The target is a phage head-tail adapter protein.

Target sequence: MIQDFFCNTIKLLKREELVSYQDGIPKKTYKETTKEVPCRVGKLNLKDFKDLQFLSKIADVDILTRKLFTSAECPLEVKDQLIWEGKTYKVIYVYEAQAKAGVHHKRSFIQLVE

Starting minibinder: GADEVLEMAARGLGPPAVLRDLVRDQAFEIFEEIGDSEDEREIARLARQAERLRITYPRLRAEVAREQQ

A model of the two together, with the target as the first chain:
Amino acid sequence: MIQDFFCNTIKLLKREELVSYQDGIPKKTYKETTKEVPCRVGKLNLKDFKDLQFLSKIADVDILTRKLFTSAECPLEVKDQLIWEGKTYKVIYVYEAQAKAGVHHKRSFIQLVE
Amino acid sequence: GADEVLEMAARGLGPPAVLRDLVRDQAFEIFEEIGDSEDEREIARLARQAERLRITYPRLRAEVAREQQ
């Protein structure tokens, strides 16, 4: 149901840590991937601003902060980066709404980086 | 609310692109309310409103596409 209304697309940037062992010592390597995700990007309303002011100890909030809706299966996490309309955003908050009446989703706040 | 937006869409009271966006925006407000509610009666009421918006949305999208040709 919620997916029927997704009108935007983001590129979610994921970095996966790969660990191998060399002479018994763990060696870290990284794999970077980009995933195109259907979503809804919207502006913050007054309730959103009030909610984020409560969380202000975590991140700055400005007029360029956006609200992002994705499916619950989207592997979006706090501190992830994504690209929307050619600009890079950082995920500052993720809330997973419980699955009810076909509206299982993640609701996130994203902030422009640069 | 949802009832007002659905009535506007049914009567064509505005440009199809504006009505499409109003329907979508109203649907996301409802999705937030459902996701945050613990009241099963409220969830059921909101879900019926969301279903009406879901049925209307593709029609408006088609109308927008025809006008942009």

All structures and binding outcomes here are computed, with no measured affinities behind them.

## D36→E/A47→G

Binder D36 hydrogen-bonds to target Y95 and forms a salt bridge with R107, while binder A47 grazes target A101. What does D36→E/A47→G do?

It is predicted to improve binding and becomes the parent, the design on which further mutants are built. E36 gives up Y95 but bridges both K47 and R107 of the target. Binder I34 gains a backbone hydrogen bond to target K100, and binder R54 a salt bridge to target D4. The longer acid's reach may help, though neither substitution is tested alone.

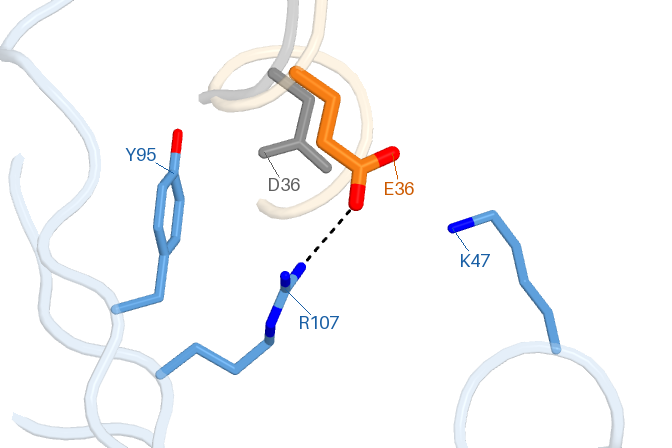
D36→E, with the old side chain gray, the new one orange, and target K47, Y95 and R107 blue. Throughout, dashed lines are the polar contacts of just the one model drawn; the text counts only contacts that most of the models share.

## I34→L

Binder I34, in helix 2, rests against target K100 and makes a backbone hydrogen bond to it. How does the isomeric swap I34→L fare?

The modelled interface deteriorates, so the parent stays. L34 leaves K100 for target A101 and V103, and binder G35 also loses its bond to K100. Isoleucine, which branches nearer the backbone, may fit better against the lysine's hydrocarbon stem.

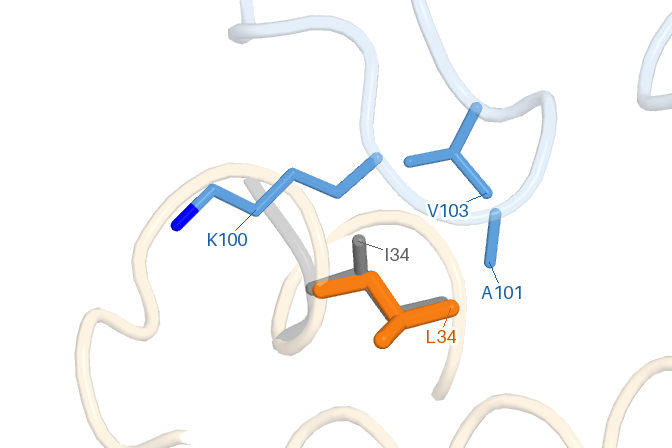
I34→L beside target K100, A101 and V103.

## I34→L/Q68→N

Binder I34 lies against target K100, whereas Q68, near the binder's end, has no lasting target contact. What follows from I34→L/Q68→N?

The pair is predicted to impair binding severely and is dropped. L34 again moves to target A101 and V103, and binder R54 loses packing against target M1 and D4. Comparison with I34→L alone implicates Q68→N in the extra cost, but N68 has no contacts to explain it.

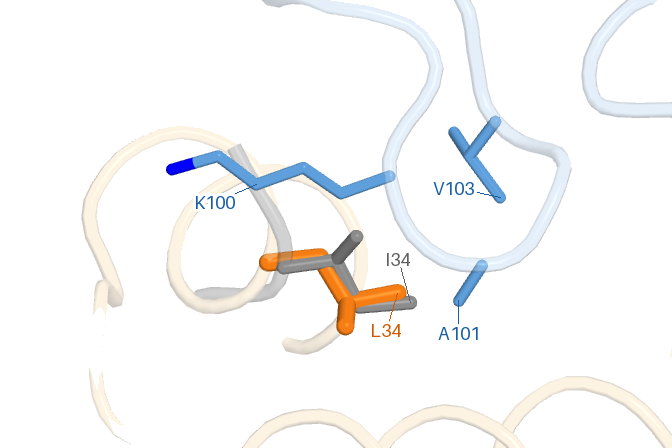
I34→L in this double mutant, with target K100, A101 and V103.

## R24→M/D25→L

Binder R24 lies against target F5, C7 and the like-charged R40, with which binder D25 forms a salt bridge. How does the nonpolar pair R24→M/D25→L compare?

The modelled interface deteriorates sharply, and the parent is kept. M24 retains only R40, which L25 merely brushes, and binder E32 loses its bridge to target R107. Lost charge pairing and packing probably outweigh any relief from repulsion.

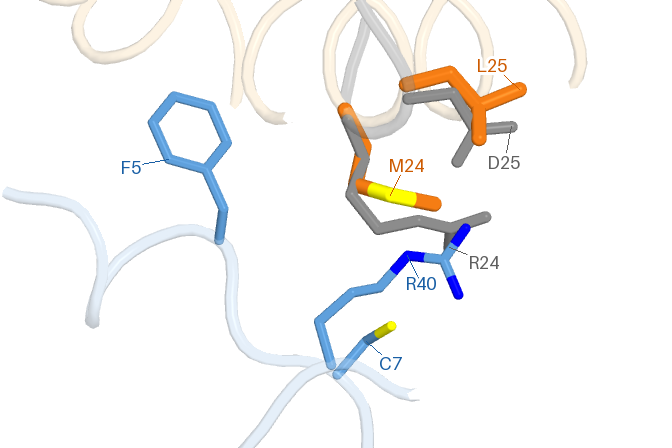
R24→M/D25→L with target F5, C7 and R40.

## R54→E/Y57→L

In binder helix 3, R54 contacts target M1, D4 and F5, pairing its charge with D4, and binder Y57 covers D4 and F5. What comes of R54→E/Y57→L?

This mutant is predicted to impair binding greatly and is discarded. It cannot be placed reliably on the target, so its contacts are unknown. An acid facing D4 and the loss of a ring beside F5 could both contribute.

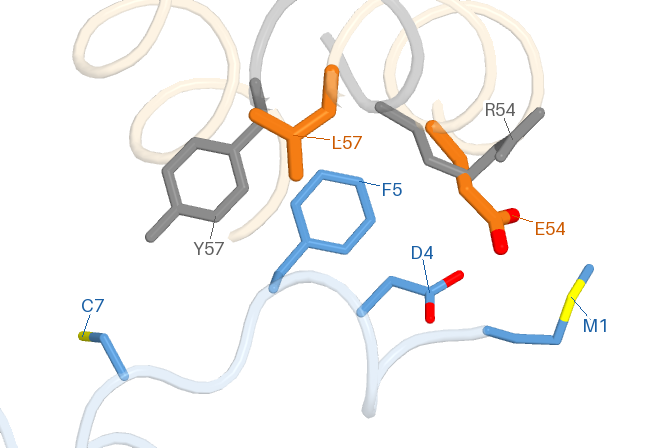
R54→E/Y57→L with target M1, D4, F5 and C7.

## F28→Q/E32→S

Binder F28 nestles among target I2, F5, F6, R40 and F69. Binder E32, near target D48, touches F69 and bridges K67 and R107. What is the effect of F28→Q/E32→S?

The modelled interface deteriorates drastically, leaving no dependable arrangement, and the parent stands. Presumably glutamine suits the largely hydrophobic patch poorly and serine cannot replace the salt bridges, but their effects cannot be separated.

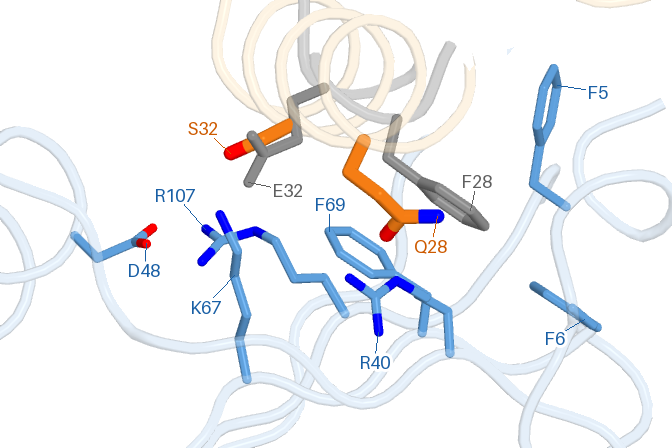
F28→Q/E32→S among target F5, F6, R40, D48, K67, F69 and R107.

## I43→Y

From helix 3, binder I43 leans on target K100. What happens when I43→Y puts a ring there?

The substitution is predicted to impair binding strongly and is not kept. Y43 still touches K100, but binder I34 and G35 lose their backbone bonds to it, and I34 shifts its packing to target V103. The bulkier side chain probably disturbs the fit around this target loop.

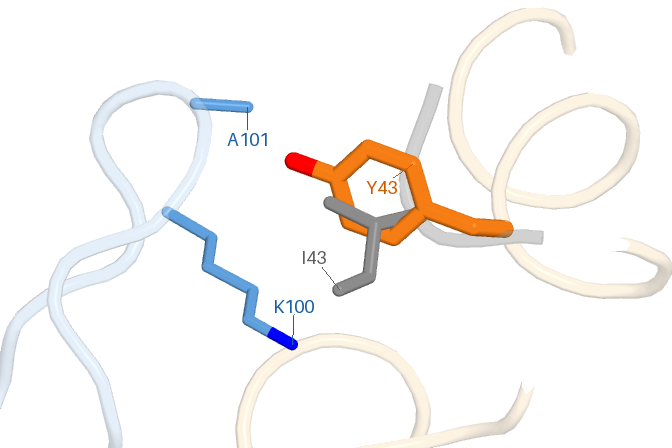
I43→Y next to target K100 and A101.

## V23→N

Binder V23, in helix 2, only skims target F5. Does V23→N matter?

It does: the modelled interface deteriorates badly, and the parent remains. No trustworthy pose emerges, which so small a contact hardly explains. Asparagine, polar and a poor helix former, may unsettle the binder's own fold.

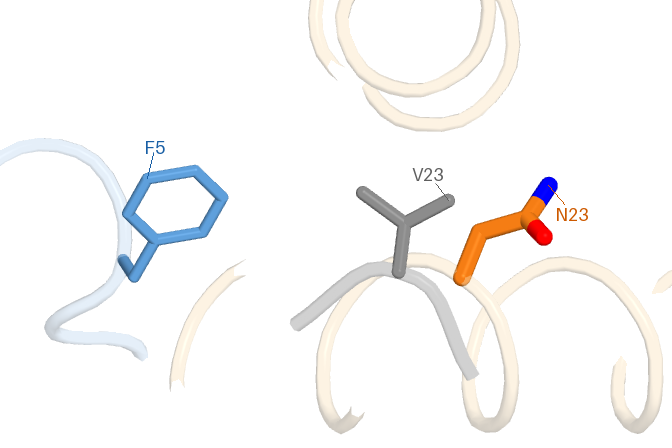
V23→N near target F5.

## F28→V

The ring of binder F28 reaches target I2, F5, F6, R40 and F69. How does F28→V, smaller but still hydrophobic, perform?

Valine is predicted to impair binding heavily, so F28 stays. V28 keeps R40 and F69 but loses I2, F5 and F6, and binder I34 lets go of target K100. A new bridge from binder E40 to K100 does not compensate. This site seems to need aromatic bulk as well as hydrophobicity.

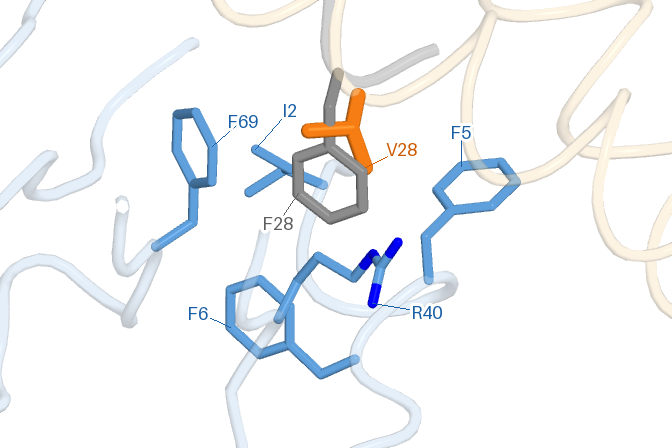
F28→V amid target I2, F5, F6, R40 and F69.

## F31→E/S37→N

Binder F31 contacts target I2, F5 and V103, and S37, in the binder's loop, has a backbone hydrogen bond to target K100. Where does F31→E/S37→N lead?

The modelled interface deteriorates, and the pair is set aside. The binder shifts: E31 keeps I2 and F5 and hydrogen-bonds to target H104, while N37 only grazes target Q98. A charge on a hydrophobic surface and the lost K100 bond are both plausible causes.

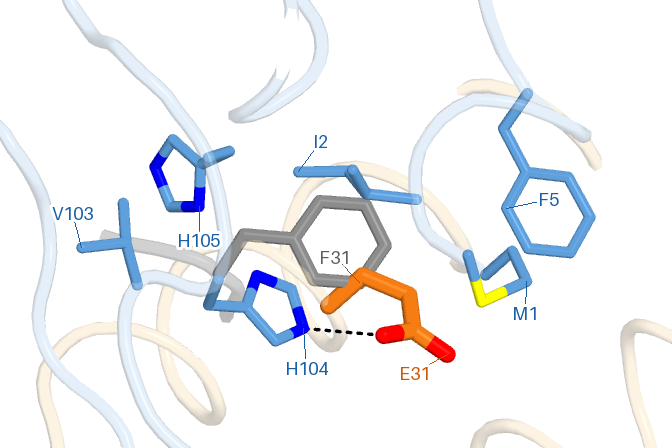
F31→E with target M1, I2, F5, V103, H104 and H105.

## G35→A

Binder G35, late in helix 2, makes backbone hydrogen bonds to target Y95 and K100. What does adding a methyl group through G35→A do?

It is predicted to improve binding, and this mutant becomes the parent. A35 keeps only the K100 bond, while target R107 loses its packing with binder E32 and its bridge to binder E36. These contacts do not explain the gain; alanine may instead steady the helix.

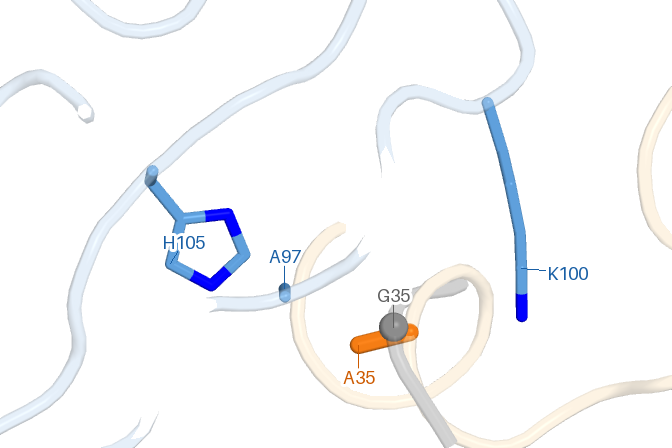
G35→A beside target A97, K100 and H105.

## A27→S/E51→Q

Binder A27 sits against target F5, and binder E51 brushes target M1. How does A27→S/E51→Q turn out?

The modelled interface deteriorates severely, and neither substitution is retained. With no credible pose to inspect, one can only suspect that a hydroxyl is unwelcome against F5, or that the charge of E51 supports the binder's fold.

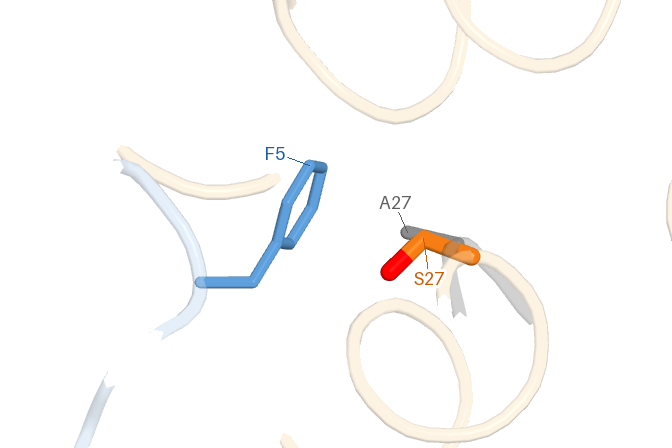
A27→S next to target F5.

## A27→I/G47→W

Binder A27 meets target F5, while binder G47 lightly touches target M1 and A101. What if A27→I/G47→W enlarges both?

Together they are predicted to impair binding greatly, so the parent is unchanged. The binder's placement becomes uncertain. Crowding is a likely cause, though either side chain could be responsible.

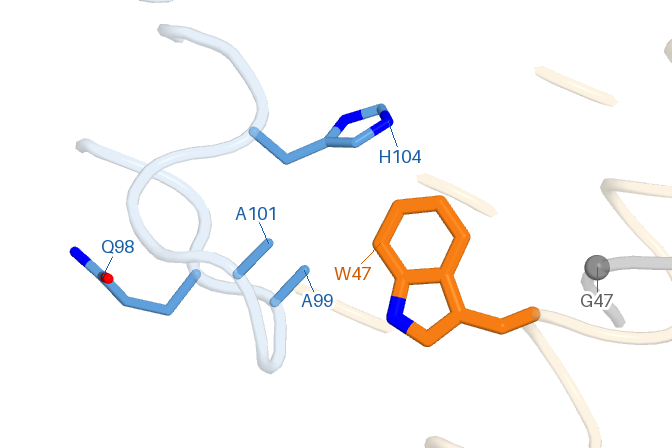
G47→W with target Q98, A99, A101 and H104.

## Y57→D

Binder Y57 rests on target D4 and F5. What results from Y57→D?

The modelled interface deteriorates steeply, with no reliable docking, and Y57 is kept. Aspartate removes the ring beside F5 and would bring negative charge near D4. The earlier mutant carrying Y57→L also fits a need for that ring.

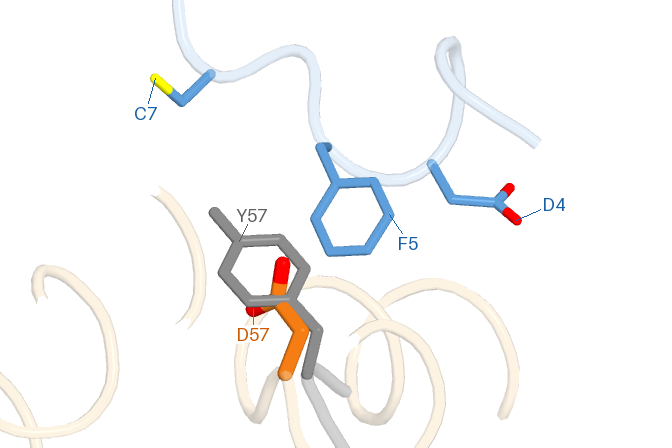
Y57→D laid onto the parent's pose, with target D4, F5 and C7.

## I34→L/A50→I

Binder I34 holds target K100 through packing and a backbone bond, and binder A50 touches target M1. How does I34→L/A50→I fare?

The combination is predicted to impair binding and is dropped. L34 keeps the bond this time, but packs against target A101 and V103 instead of K100. I50 only skims target M1 and V103, and binder F31 loses M1. Altered packing at either site may account for the cost.

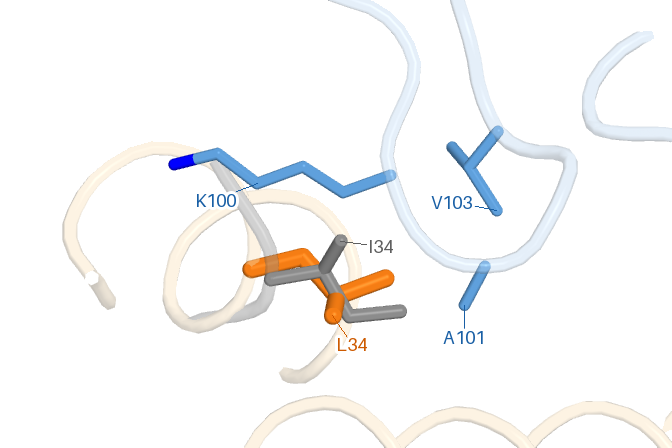
I34→L from this pair, near target K100, A101 and V103.

## E4→R/P58→Q

Neither E4 in binder helix 1 nor P58 in helix 3 makes a persistent target contact. Does E4→R/P58→Q change anything?

The modelled interface improves, making this the new parent. R4 still has no lasting contact and Q58 just reaches target D4, so direct contacts explain little. Removing proline may regularize helix 3, or the charge reversal may help; neither is tested separately.

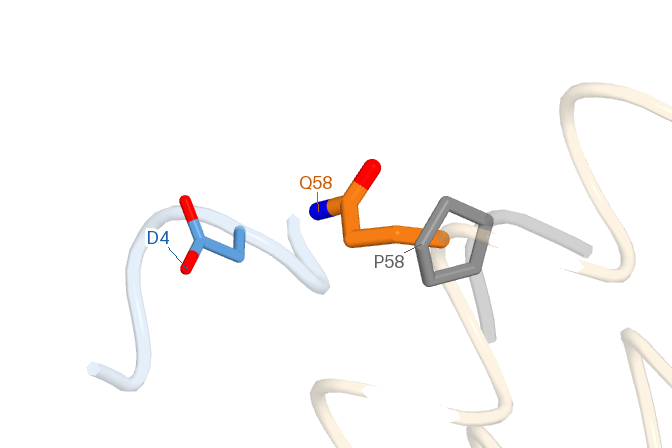
P58→Q near target D4.

## D3→E/I34→L

Binder D3, in helix 1, has no stable partner on the target, while binder I34 lies on target K100. What does D3→E/I34→L bring?

It is predicted to impair binding, and the parent stays. E3 finds no partner either. L34 keeps the backbone bond but again trades K100 packing for target A101 and V103, the likelier cause given how I34→L behaves alone.

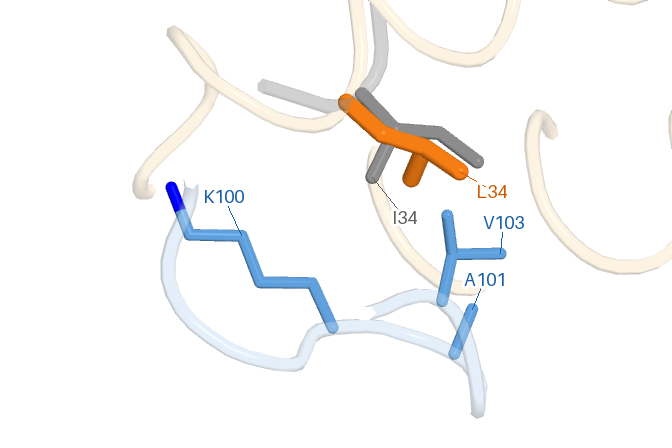
I34→L in this mutant, alongside target K100, A101 and V103.

## E32→D/Q58→R

Binder E32 bridges target K67 and R107 and touches F69, and binder Q58 grazes target D4. How does E32→D/Q58→R compare with the parent?

The modelled interface deteriorates sharply, and both substitutions are discarded. D32 and R58 keep the same partners, yet binder I34 loses target K100, and binder F31 exchanges target V103 for F69 and H104. The shorter acid may pull helix 2 out of position, though R58 could share the blame.

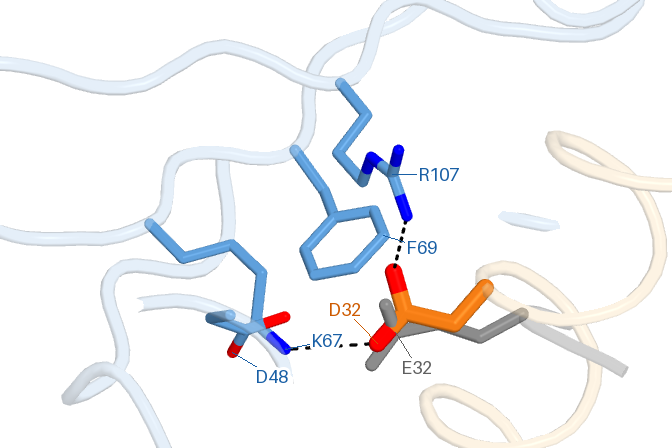
E32→D among target D48, K67, F69 and R107.

## I34→L on the current parent

Binder I34 still has its packing and backbone bond with target K100. What does I34→L do alone, now that the parent carries R4, A35 and Q58?

Leucine is again predicted to impair binding, so isoleucine remains. L34 leaves K100 for target A101 and V103. The backbone bond survives in some leucine mutants but the K100 packing in none, suggesting that side-chain shape is the common problem.

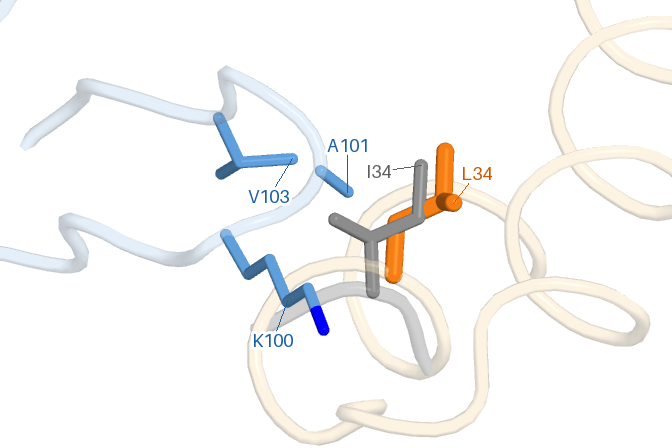
I34→L with target K100, A101 and V103.

## What this target wants

The best design carries E4→R/G35→A/D36→E/A47→G/P58→Q, which together are predicted to improve binding greatly over the start.

Final sequence: GADRVLEMAARGLGPPAVLRDLVRDQAFEIFEEIAESEDEREIARLGRQAERLRITYQRLRAEVAREQQ

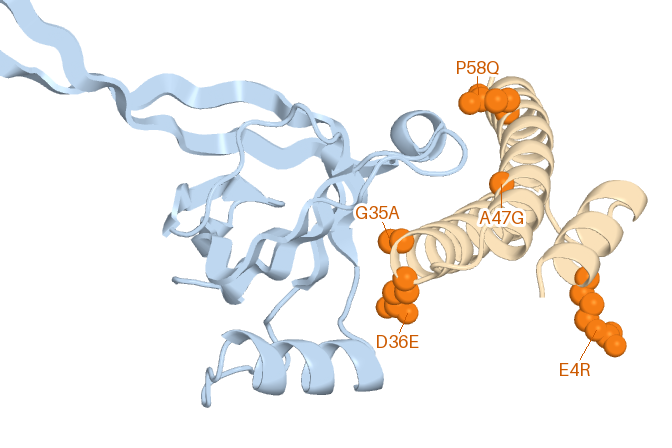
The final complex, with the target pale blue, the binder pale orange and side chains that differ from the start as orange spheres.

The predictions favor a hydrophobic center around target I2 and F5, built from aromatic binder residues F28, F31 and Y57, with small A27 and nonpolar V23 alongside. Around it they favor complementary charges: binder D25 for target R40, binder E32 for target K67 and R107, binder E36 for target K47, and binder R54 for target D4. The preferences at 27, 31 and the charged positions rest on paired substitutions and are less certain.

Target K100 is best served by isoleucines at binder positions 34 and 43, with backbone hydrogen bonds from 34, 35 and 37. Alanine is favored over glycine at 35, and the best design has a small residue at 47 and no proline at 58.

On the binder, the predictions argue against shrinking the aromatic residues, putting polar groups against target F5, stripping the salt-bridging charges, adding bulk at 43 or jointly at 27 and 47, and treating leucine as interchangeable with isoleucine at 34.